# Editing a minibinder against Tribolium odorant binding protein 2

The starting design was a three-helix minibinder of 64 residues, modelled against odorant binding protein 2 from Tribolium. Nothing was tested at the bench: all structures and effects on binding came from computation.

Target sequence: MNPITSVILTFLFVFSFGEKESEEALQQIFTELDGPAAELRDQCLEKNSMKVTDLKTYNTSNDIPEKELCFYKCFYEGVEFIDANGNLNVNNMKEIPAISELGDEVLNEITACVEKIGKIRCCGDLRKIEQCYQNITM

Starting design: RKSTLSEKLAENLVKTLKEILKKKFGDDDVDFVNEEVIEFFSDRFNFFGLLFYLYFIYQFLKSQ

Computed backbone of the complex, before any changes:
């Protein structure tokens, strides 16, 4: 079975059990999911002494543990969404259709907010960018 | 009323999942994916988590 199809079907099946069980099922599926990005994911998890199940869902940047922010920093540097100078590269993120479909007005607003925050030097700097994400409406 | 960026990203993710399922199973089998699923993604995931899952899924799709 195609791994993406398995993830989608399992998530939708488990969704009827409740929100907590759905979160756990989704995390477990991504523990088992293999793909082009899996090597980088695993390298960044190991570098930060984490397992995939340590990647939690959160509503705000203040709830995200520093260790998890270090994982995201590692991963996004590896895929070049954070460049070598510490800048968030929105143009690279636009390769994802779900991002480009937001439209230029929204993407320019994200860029402007991120530019005010400055360079991402430490893991905690990601909390400030999360605030840009939380404050933009459409 | 306005949508948050979180809600719009979650909507786009669900739209992507629907298109994958429609391609595999036909239109009739995917109409059950609804606003509750969108709210789950928008309410539970931070931006970096959503972006992580989106990137992972699209890189996998590109490799197919």

The binder's third helix set F48, L51, F52 and Y55 against a largely hydrophobic surface that included target Y72, F75, Y76 and F81. Its N-terminus ran beside the target's C-terminus, and the loop leading into helix 3 made a backbone hydrogen bond with target Y58. Parts of helices 1 and 2 lay along the target's N-terminal helix.

Each step edited the parent sequence, meaning the best design up to that point, and was compared with it. Residues belong to the binder unless identified as the target's.

## Step 1: S3I

S3, in the N-terminal loop, formed a backbone-to-backbone hydrogen bond with target M138. Isoleucine here gave a better predicted binder and was carried forward. I3 made the same bond and no new contact, so the contacts did not explain the gain.

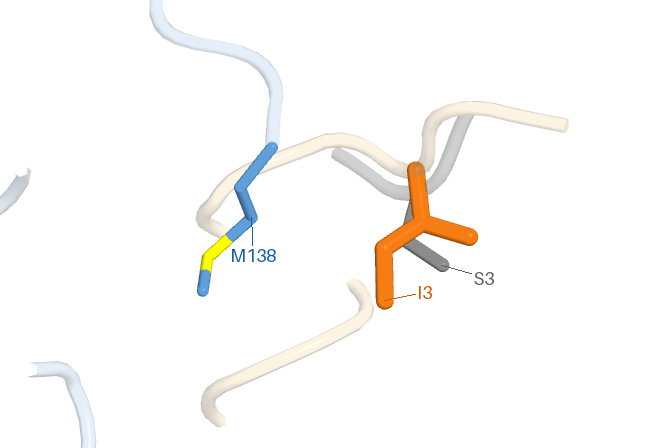
S3I near target M138, with the old side chain in gray, the new one in orange and the target in blue. In every panel, a dashed line is a polar contact in that particular model; the text follows the consensus of the predictions, so the two can differ.

## Step 2: K8G

K8, in helix 1, rested against target L102 and M138. The predicted effect of glycine was strongly negative, and the model could not place the binder reliably. Glycine probably cost both helix stability and the packing supplied by lysine's long aliphatic stem.

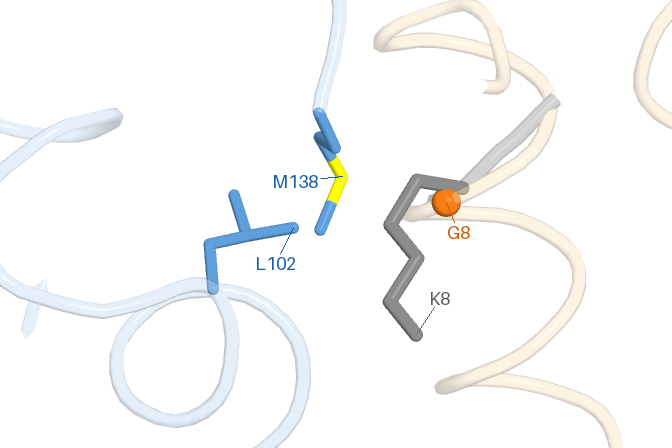
K8G beside target L102 and M138.

## Step 3: N12I

N12, further along helix 1, touched target A98 and hydrogen-bonded to its backbone. The edit was expected to hurt. I12 reached target A98 and E101 but could not make the hydrogen bond, and K15 lost a salt bridge to target E101. Extra nonpolar contact apparently did not repay those polar interactions.

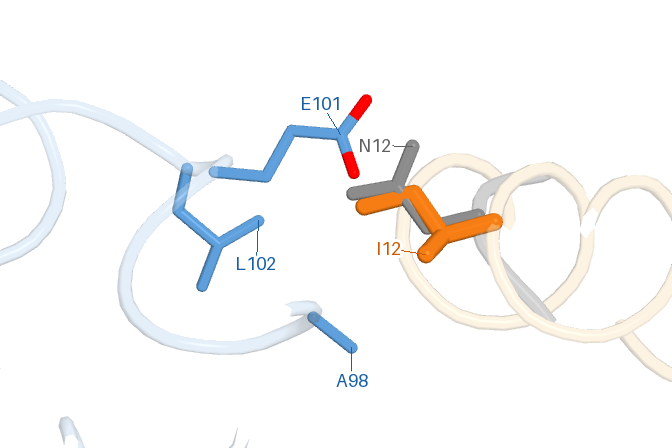
N12I with target A98, E101 and L102.

## Step 4: F52I

F52, in helix 3, sat among target R41, F71, Y72 and F75, with its backbone hydrogen-bonded to target Y76. This variant was a much poorer predicted binder. I52 touched target F30, Y72, F75 and Y76, but lost R41, F71 and the hydrogen bond. A short, branched side chain probably could not fill this aromatic pocket as the ring had.

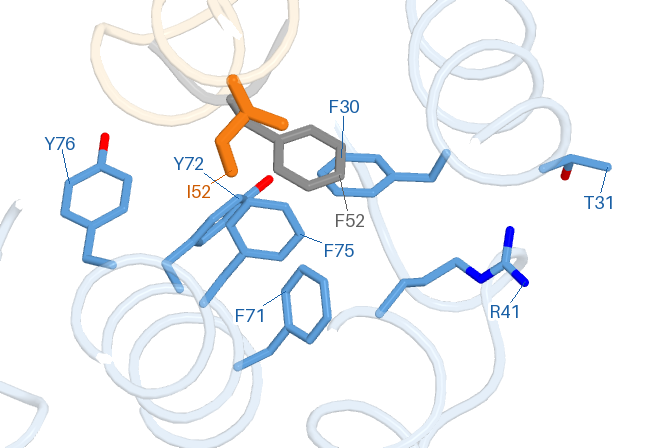
F52I among target F30, R41, F71, Y72, F75 and Y76.

## Step 5: L51Y

L51, in helix 3, nestled against target Y76, F81, M93 and I99. Tyrosine had a negative predicted effect. Y51 traded target I99 for I96, while I20, E36 and F40 lost contacts with the target's N-terminal helix. The larger, more polar ring may have fitted poorly in a space suited to leucine.

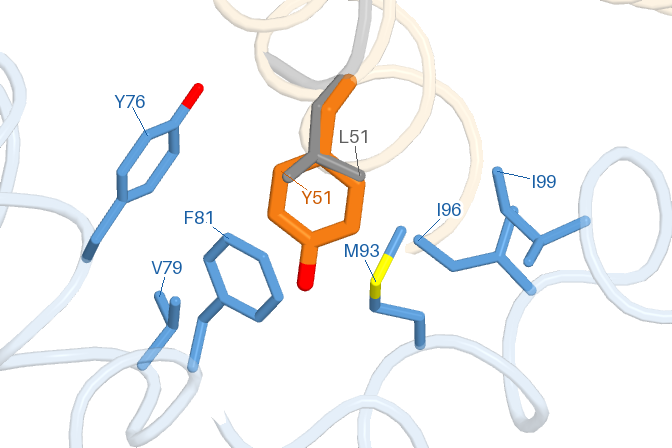
L51Y with target Y76, F81, M93, I96 and I99.

## Step 6: F40I/F52K

F40, in helix 2, covered target F11, F15, E19, S22, E23 and L26, while F52 occupied its aromatic pocket. Together the edits were expected to hurt badly, and no dependable binding arrangement emerged. Burying a lysine near target R41 was a plausible cause, given how sensitive position 52 had been, but F40I may also have contributed.

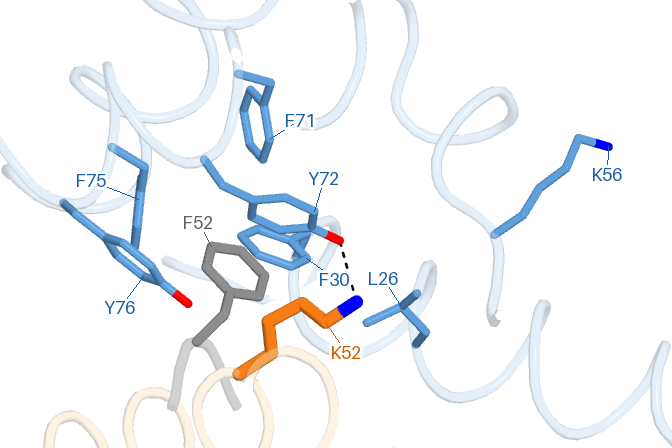
F52K with target F30, F71, Y72, F75 and Y76.

## Step 7: E36W/L51W/Y55V/Y58K

E36, in helix 2, touched target F15. In helix 3, L51 met target Y76, F81, M93 and I99; Y55 met target A37, F75, V79, F81 and I96; and Y58 lay over target E95, I96 and P97, hydrogen-bonding to the backbone of E95.

The result was a far poorer predicted binder whose position was uncertain. Crowding at 51 and the loss of both tyrosine rings could each have disrupted the hydrophobic face, though no single edit could be blamed.

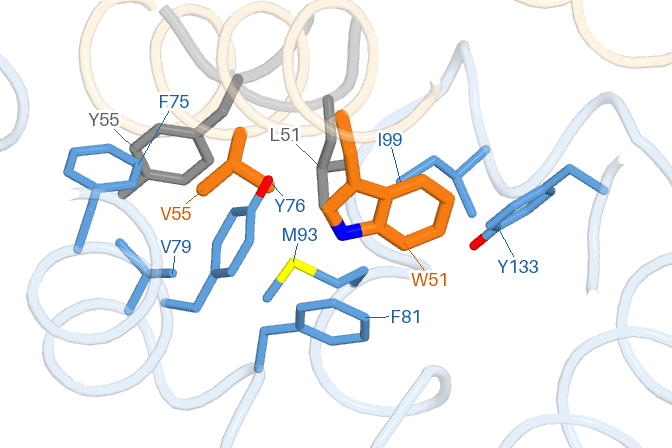
L51W and Y55V near target F75, Y76, V79, F81, M93 and I99.

## Step 8: L21M/F48N/Y53H/F60Y

L21, in helix 1, touched target I8 and L9. In helix 3, F48 was surrounded by target S61, Y72, Y76, L126 and I129, with a backbone hydrogen bond to Y76. Y53 met target L26 and F30, and F60 met target P3 and I4.

The combined predicted effect was severely negative, leaving no trustworthy model of the complex. A small polar asparagine in the hydrophobic pocket at 48 seemed the likeliest cause, but it was not tested alone.

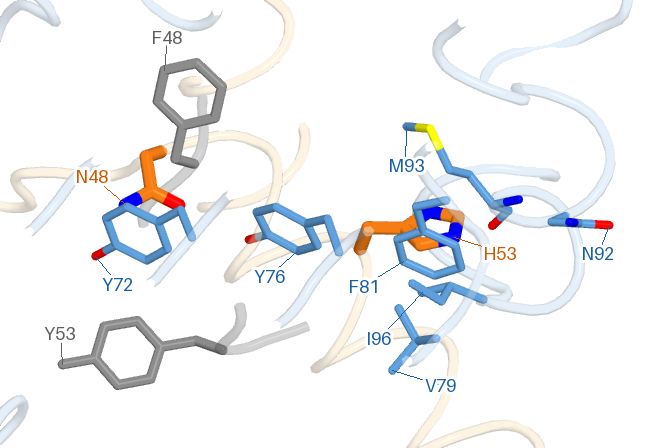
F48N and Y53H laid onto the parent's pose, with target Y72, Y76, V79 and F81.

## Step 9: R44M

R44, at the end of helix 2, formed a salt bridge with target E19 and backbone hydrogen bonds with target Y58 and N59. Methionine was expected to hurt greatly, and the binder could no longer be positioned with confidence. Losing the charge pair may have mattered in this parent, where the arginine had an acidic partner.

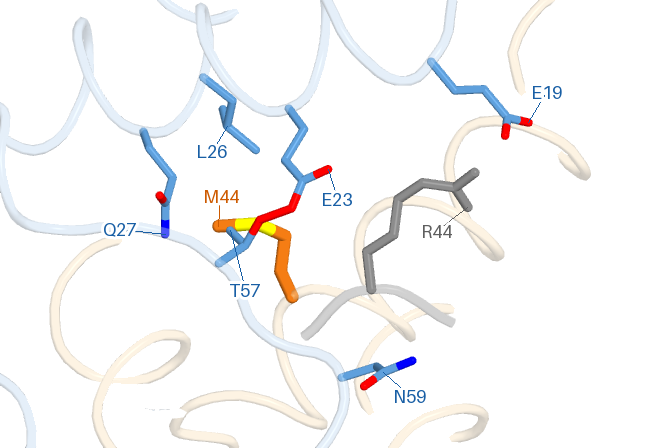
R44M laid onto the parent's pose, with target E19, E23, T57 and N59.

## Step 10: K8N/F60T

K8 leaned on target L102 and M138, and F60, late in helix 3, on target P3 and I4. The pair made a much poorer predicted binder. N8 kept both neighbours, T60 kept only target I4, and the binder shifted, losing the backbone bond from N46 to target Y58. Both new residues favor helices less than the old ones, which might have loosened the fit.

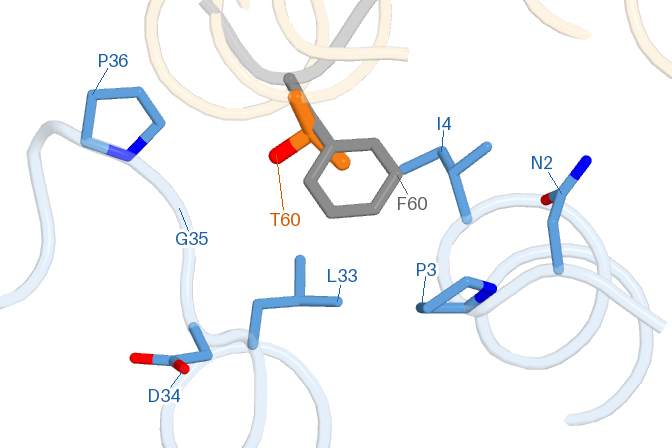
F60T near target N2, P3, I4 and L33.

## Step 11: I3N/Y55L

I3 held the backbone bond to target M138, and Y55 spanned target A37, F75, V79, F81 and I96. The predicted effect was large and negative, with no reliable placement of the binder. As in step 7, a smaller aliphatic residue at 55 may have left its pocket underfilled, although neither step isolated that edit.

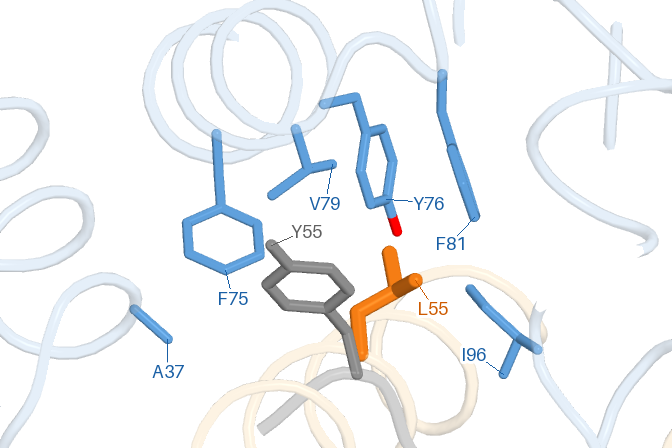
Y55L among target A37, F75, Y76, V79, F81 and I96.

## Step 12: L50S

L50, in helix 3, only grazed target Y133. Serine was expected to hurt substantially. S50 grazed the same residue, but N46 lost its hydrogen bonds to target Y58 and its contact with target T60. The leucine may have supported the binder's own fold, and with it the neighbouring loop.

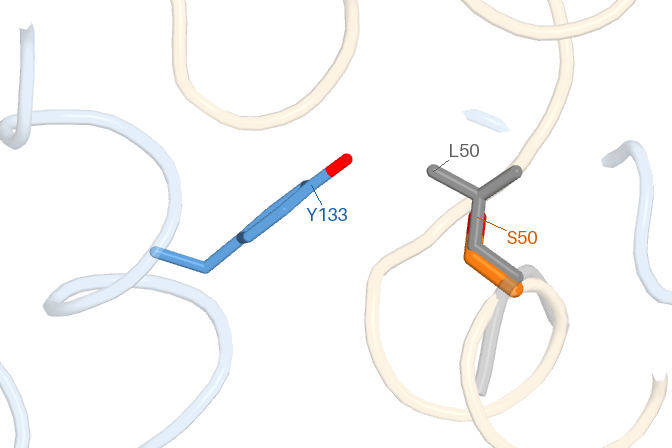
L50S beside target Y133.

## Step 13: Q64L

Q64, the C-terminal residue, made marginal contact with target N2. With leucine the design was a poorer predicted binder. L64 reached target I4, but I20 lost target I4 and I8, and the salt bridge from K15 to target E101 disappeared. The new contact may have come at the expense of helix 1.

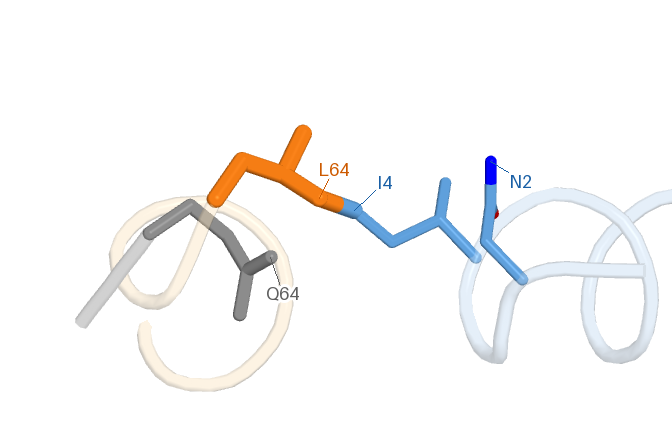
Q64L with target N2 and I4.

## Step 14: K8M/L9Y/K15R/L54Y

In helix 1, K8 touched target L102 and M138, L9 touched target I99, L102 and Y133, and K15 paired with target E101. L54, in helix 3, met target A98. The predicted effect was negative.

R15 kept the salt bridge and Y54 added target I96. However, M8 and Y9 both left target L102, reaching V106 and A98 respectively, and L17 and I20 lost target I8. The added bulk may have displaced helix 1. The parent sequence still carried only S3I.

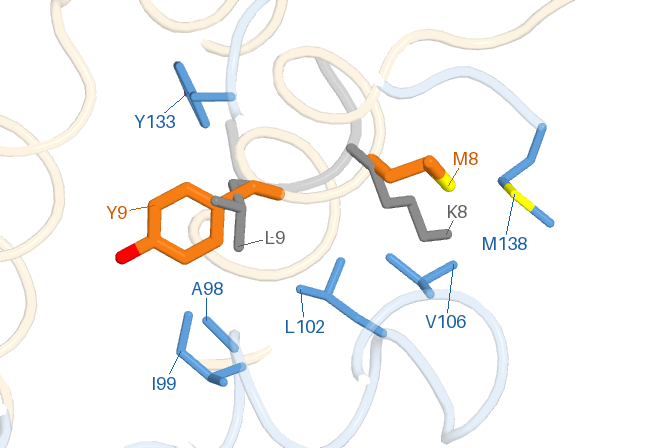
L9Y and K8M with target A98, I99, L102, V106, Y133 and M138.

## Step 15: S6K/N46S/Y53M/F56E

S6, in helix 1, hydrogen-bonded to target Y133, and loop residue N46 bonded to target Y58 and touched target T60. In helix 3, Y53 met target L26 and F30, while F56 lay against target L33, A37, A38 and R41. This combination was a better predicted binder and became the parent sequence.

K6 hydrogen-bonded to target N59, S46 kept the backbone-to-backbone bond with target Y58, and M53 touched target F11 and F30. E56 formed a salt bridge with target R41. The new polar pairings may have helped, but their separate contributions were unknown.

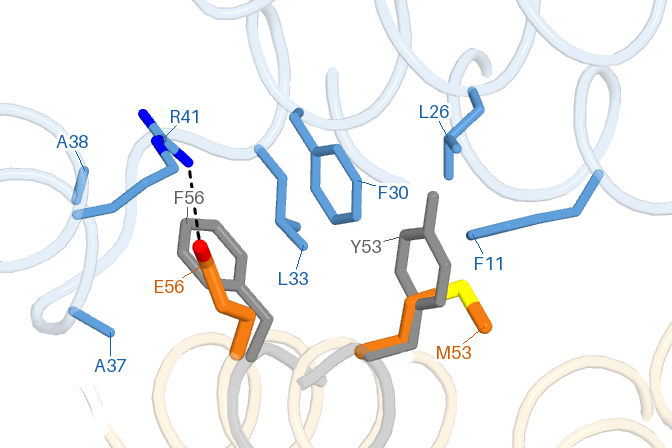
F56E and Y53M with target F11, L26, F30, L33, A37, A38 and R41.

## Step 16: G49E/E56T

G49, early in helix 3, lay just within reach of target Y72. E56 touched target A37 and paired with target R41. The edits were expected to help, and both were carried forward.

E49 rested on target T57 and hydrogen-bonded to the backbone of target Y58. T56 only skimmed target L33, D34 and A37, so the salt bridge at 56 was dispensable here. K24 gained one with target E32. Replacing glycine may have steadied the helix while adding a hold on the target loop, though the edits were not separated.

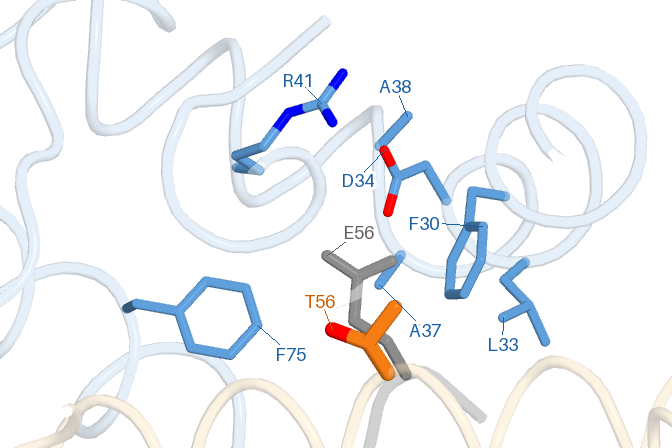
E56T near target L33, D34, A37, A38 and R41.

## Step 17: R44N

In this parent, R44 no longer paired with target E19 and only brushed target V7, T57, Y58 and N59. The predicted effect of asparagine was roughly neutral, so the parent sequence stayed. N44 brushed target T57 and Y58, and F45 gained a backbone bond to target Y58. The contrast with step 9 suggested that arginine mattered mainly while it had a charge partner, though the replacements also differed.

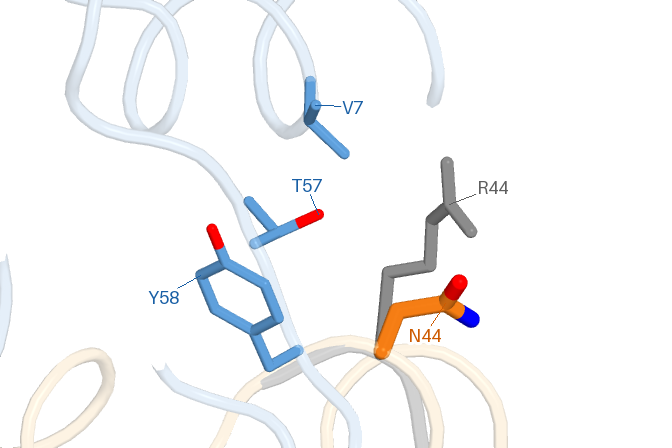
R44N beside target V7, T57 and Y58.

## Step 18: N12L/E49Y/I57V/Y58H

N12 and E49 hydrogen-bonded to the backbones of target A98 and Y58, respectively. In helix 3, I57 grazed target L33, and Y58 covered target E95, I96 and P97. The variant was a poorer predicted binder and was set aside.

The binder shifted and both hydrogen bonds went. L12 touched target A98 and E101, and Y49 touched target L26, F30 and T57. V57 still grazed target L33, while H58 lost target E95. As in step 3, trading hydrogen bonds for nonpolar contact may have been costly.

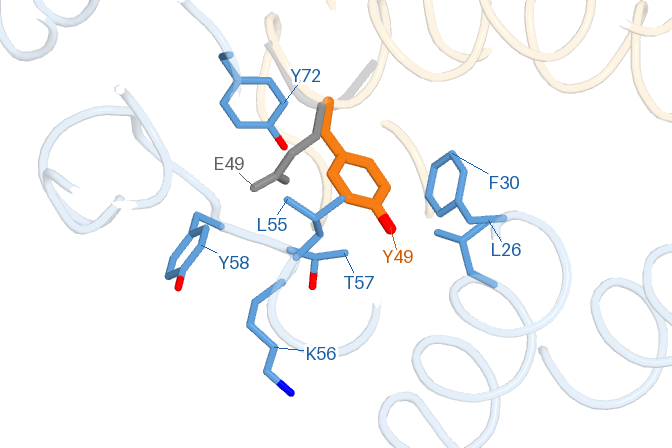
E49Y with target L26, F30, T57 and Y58.

## The final design

The best design came from step 16 and carried S3I/S6K/N46S/G49E/Y53M/F56T. It was a far better predicted binder than the starting design, and its interface was modelled with confidence.

Final sequence: RKITLKEKLAENLVKTLKEILKKKFGDDDVDFVNEEVIEFFSDRFSFFELLFMLYTIYQFLKSQ

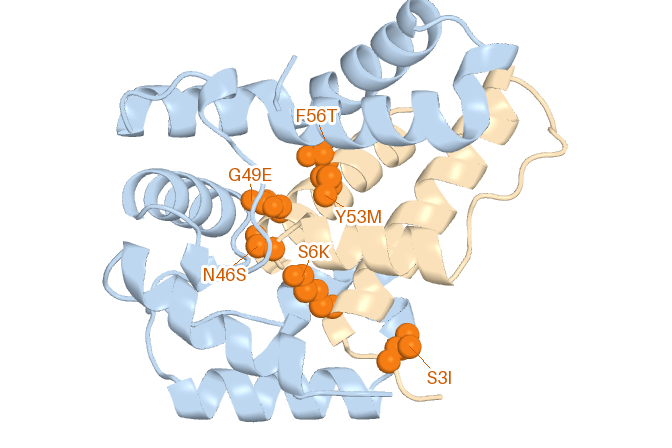
The final complex, with the target in pale blue, the binder in pale orange and side chains that differ from the start as orange spheres.

## What the predictions favor

The predictions favor a hydrophobic face on helix 3: phenylalanine at 52 against target F71, Y72 and F75, and leucine rather than a larger ring at 51 against target Y76, F81, M93 and I99. They also support F48, near target L126 and I129, and Y55, near target V79 and I96, although these were changed only in combinations.

Around that core, they favor polar contacts with the target's backbone: N12 to target A98, K6 to target N59, and S46 and E49 to target Y58. Of these, N12 has the most direct support. A long side chain at 8 appears to suit target L102 and M138, and isoleucine is preferred to serine at 3. Position 56 can do without a ring, and 44 tolerates asparagine once its salt bridge is gone.

The changes to avoid are shrinking the core aromatics or making them polar, putting glycine at 8, and exchanging hydrogen bonds for nonpolar bulk. L50 is worth keeping too, since even a residue with little target contact can matter greatly to predicted binding.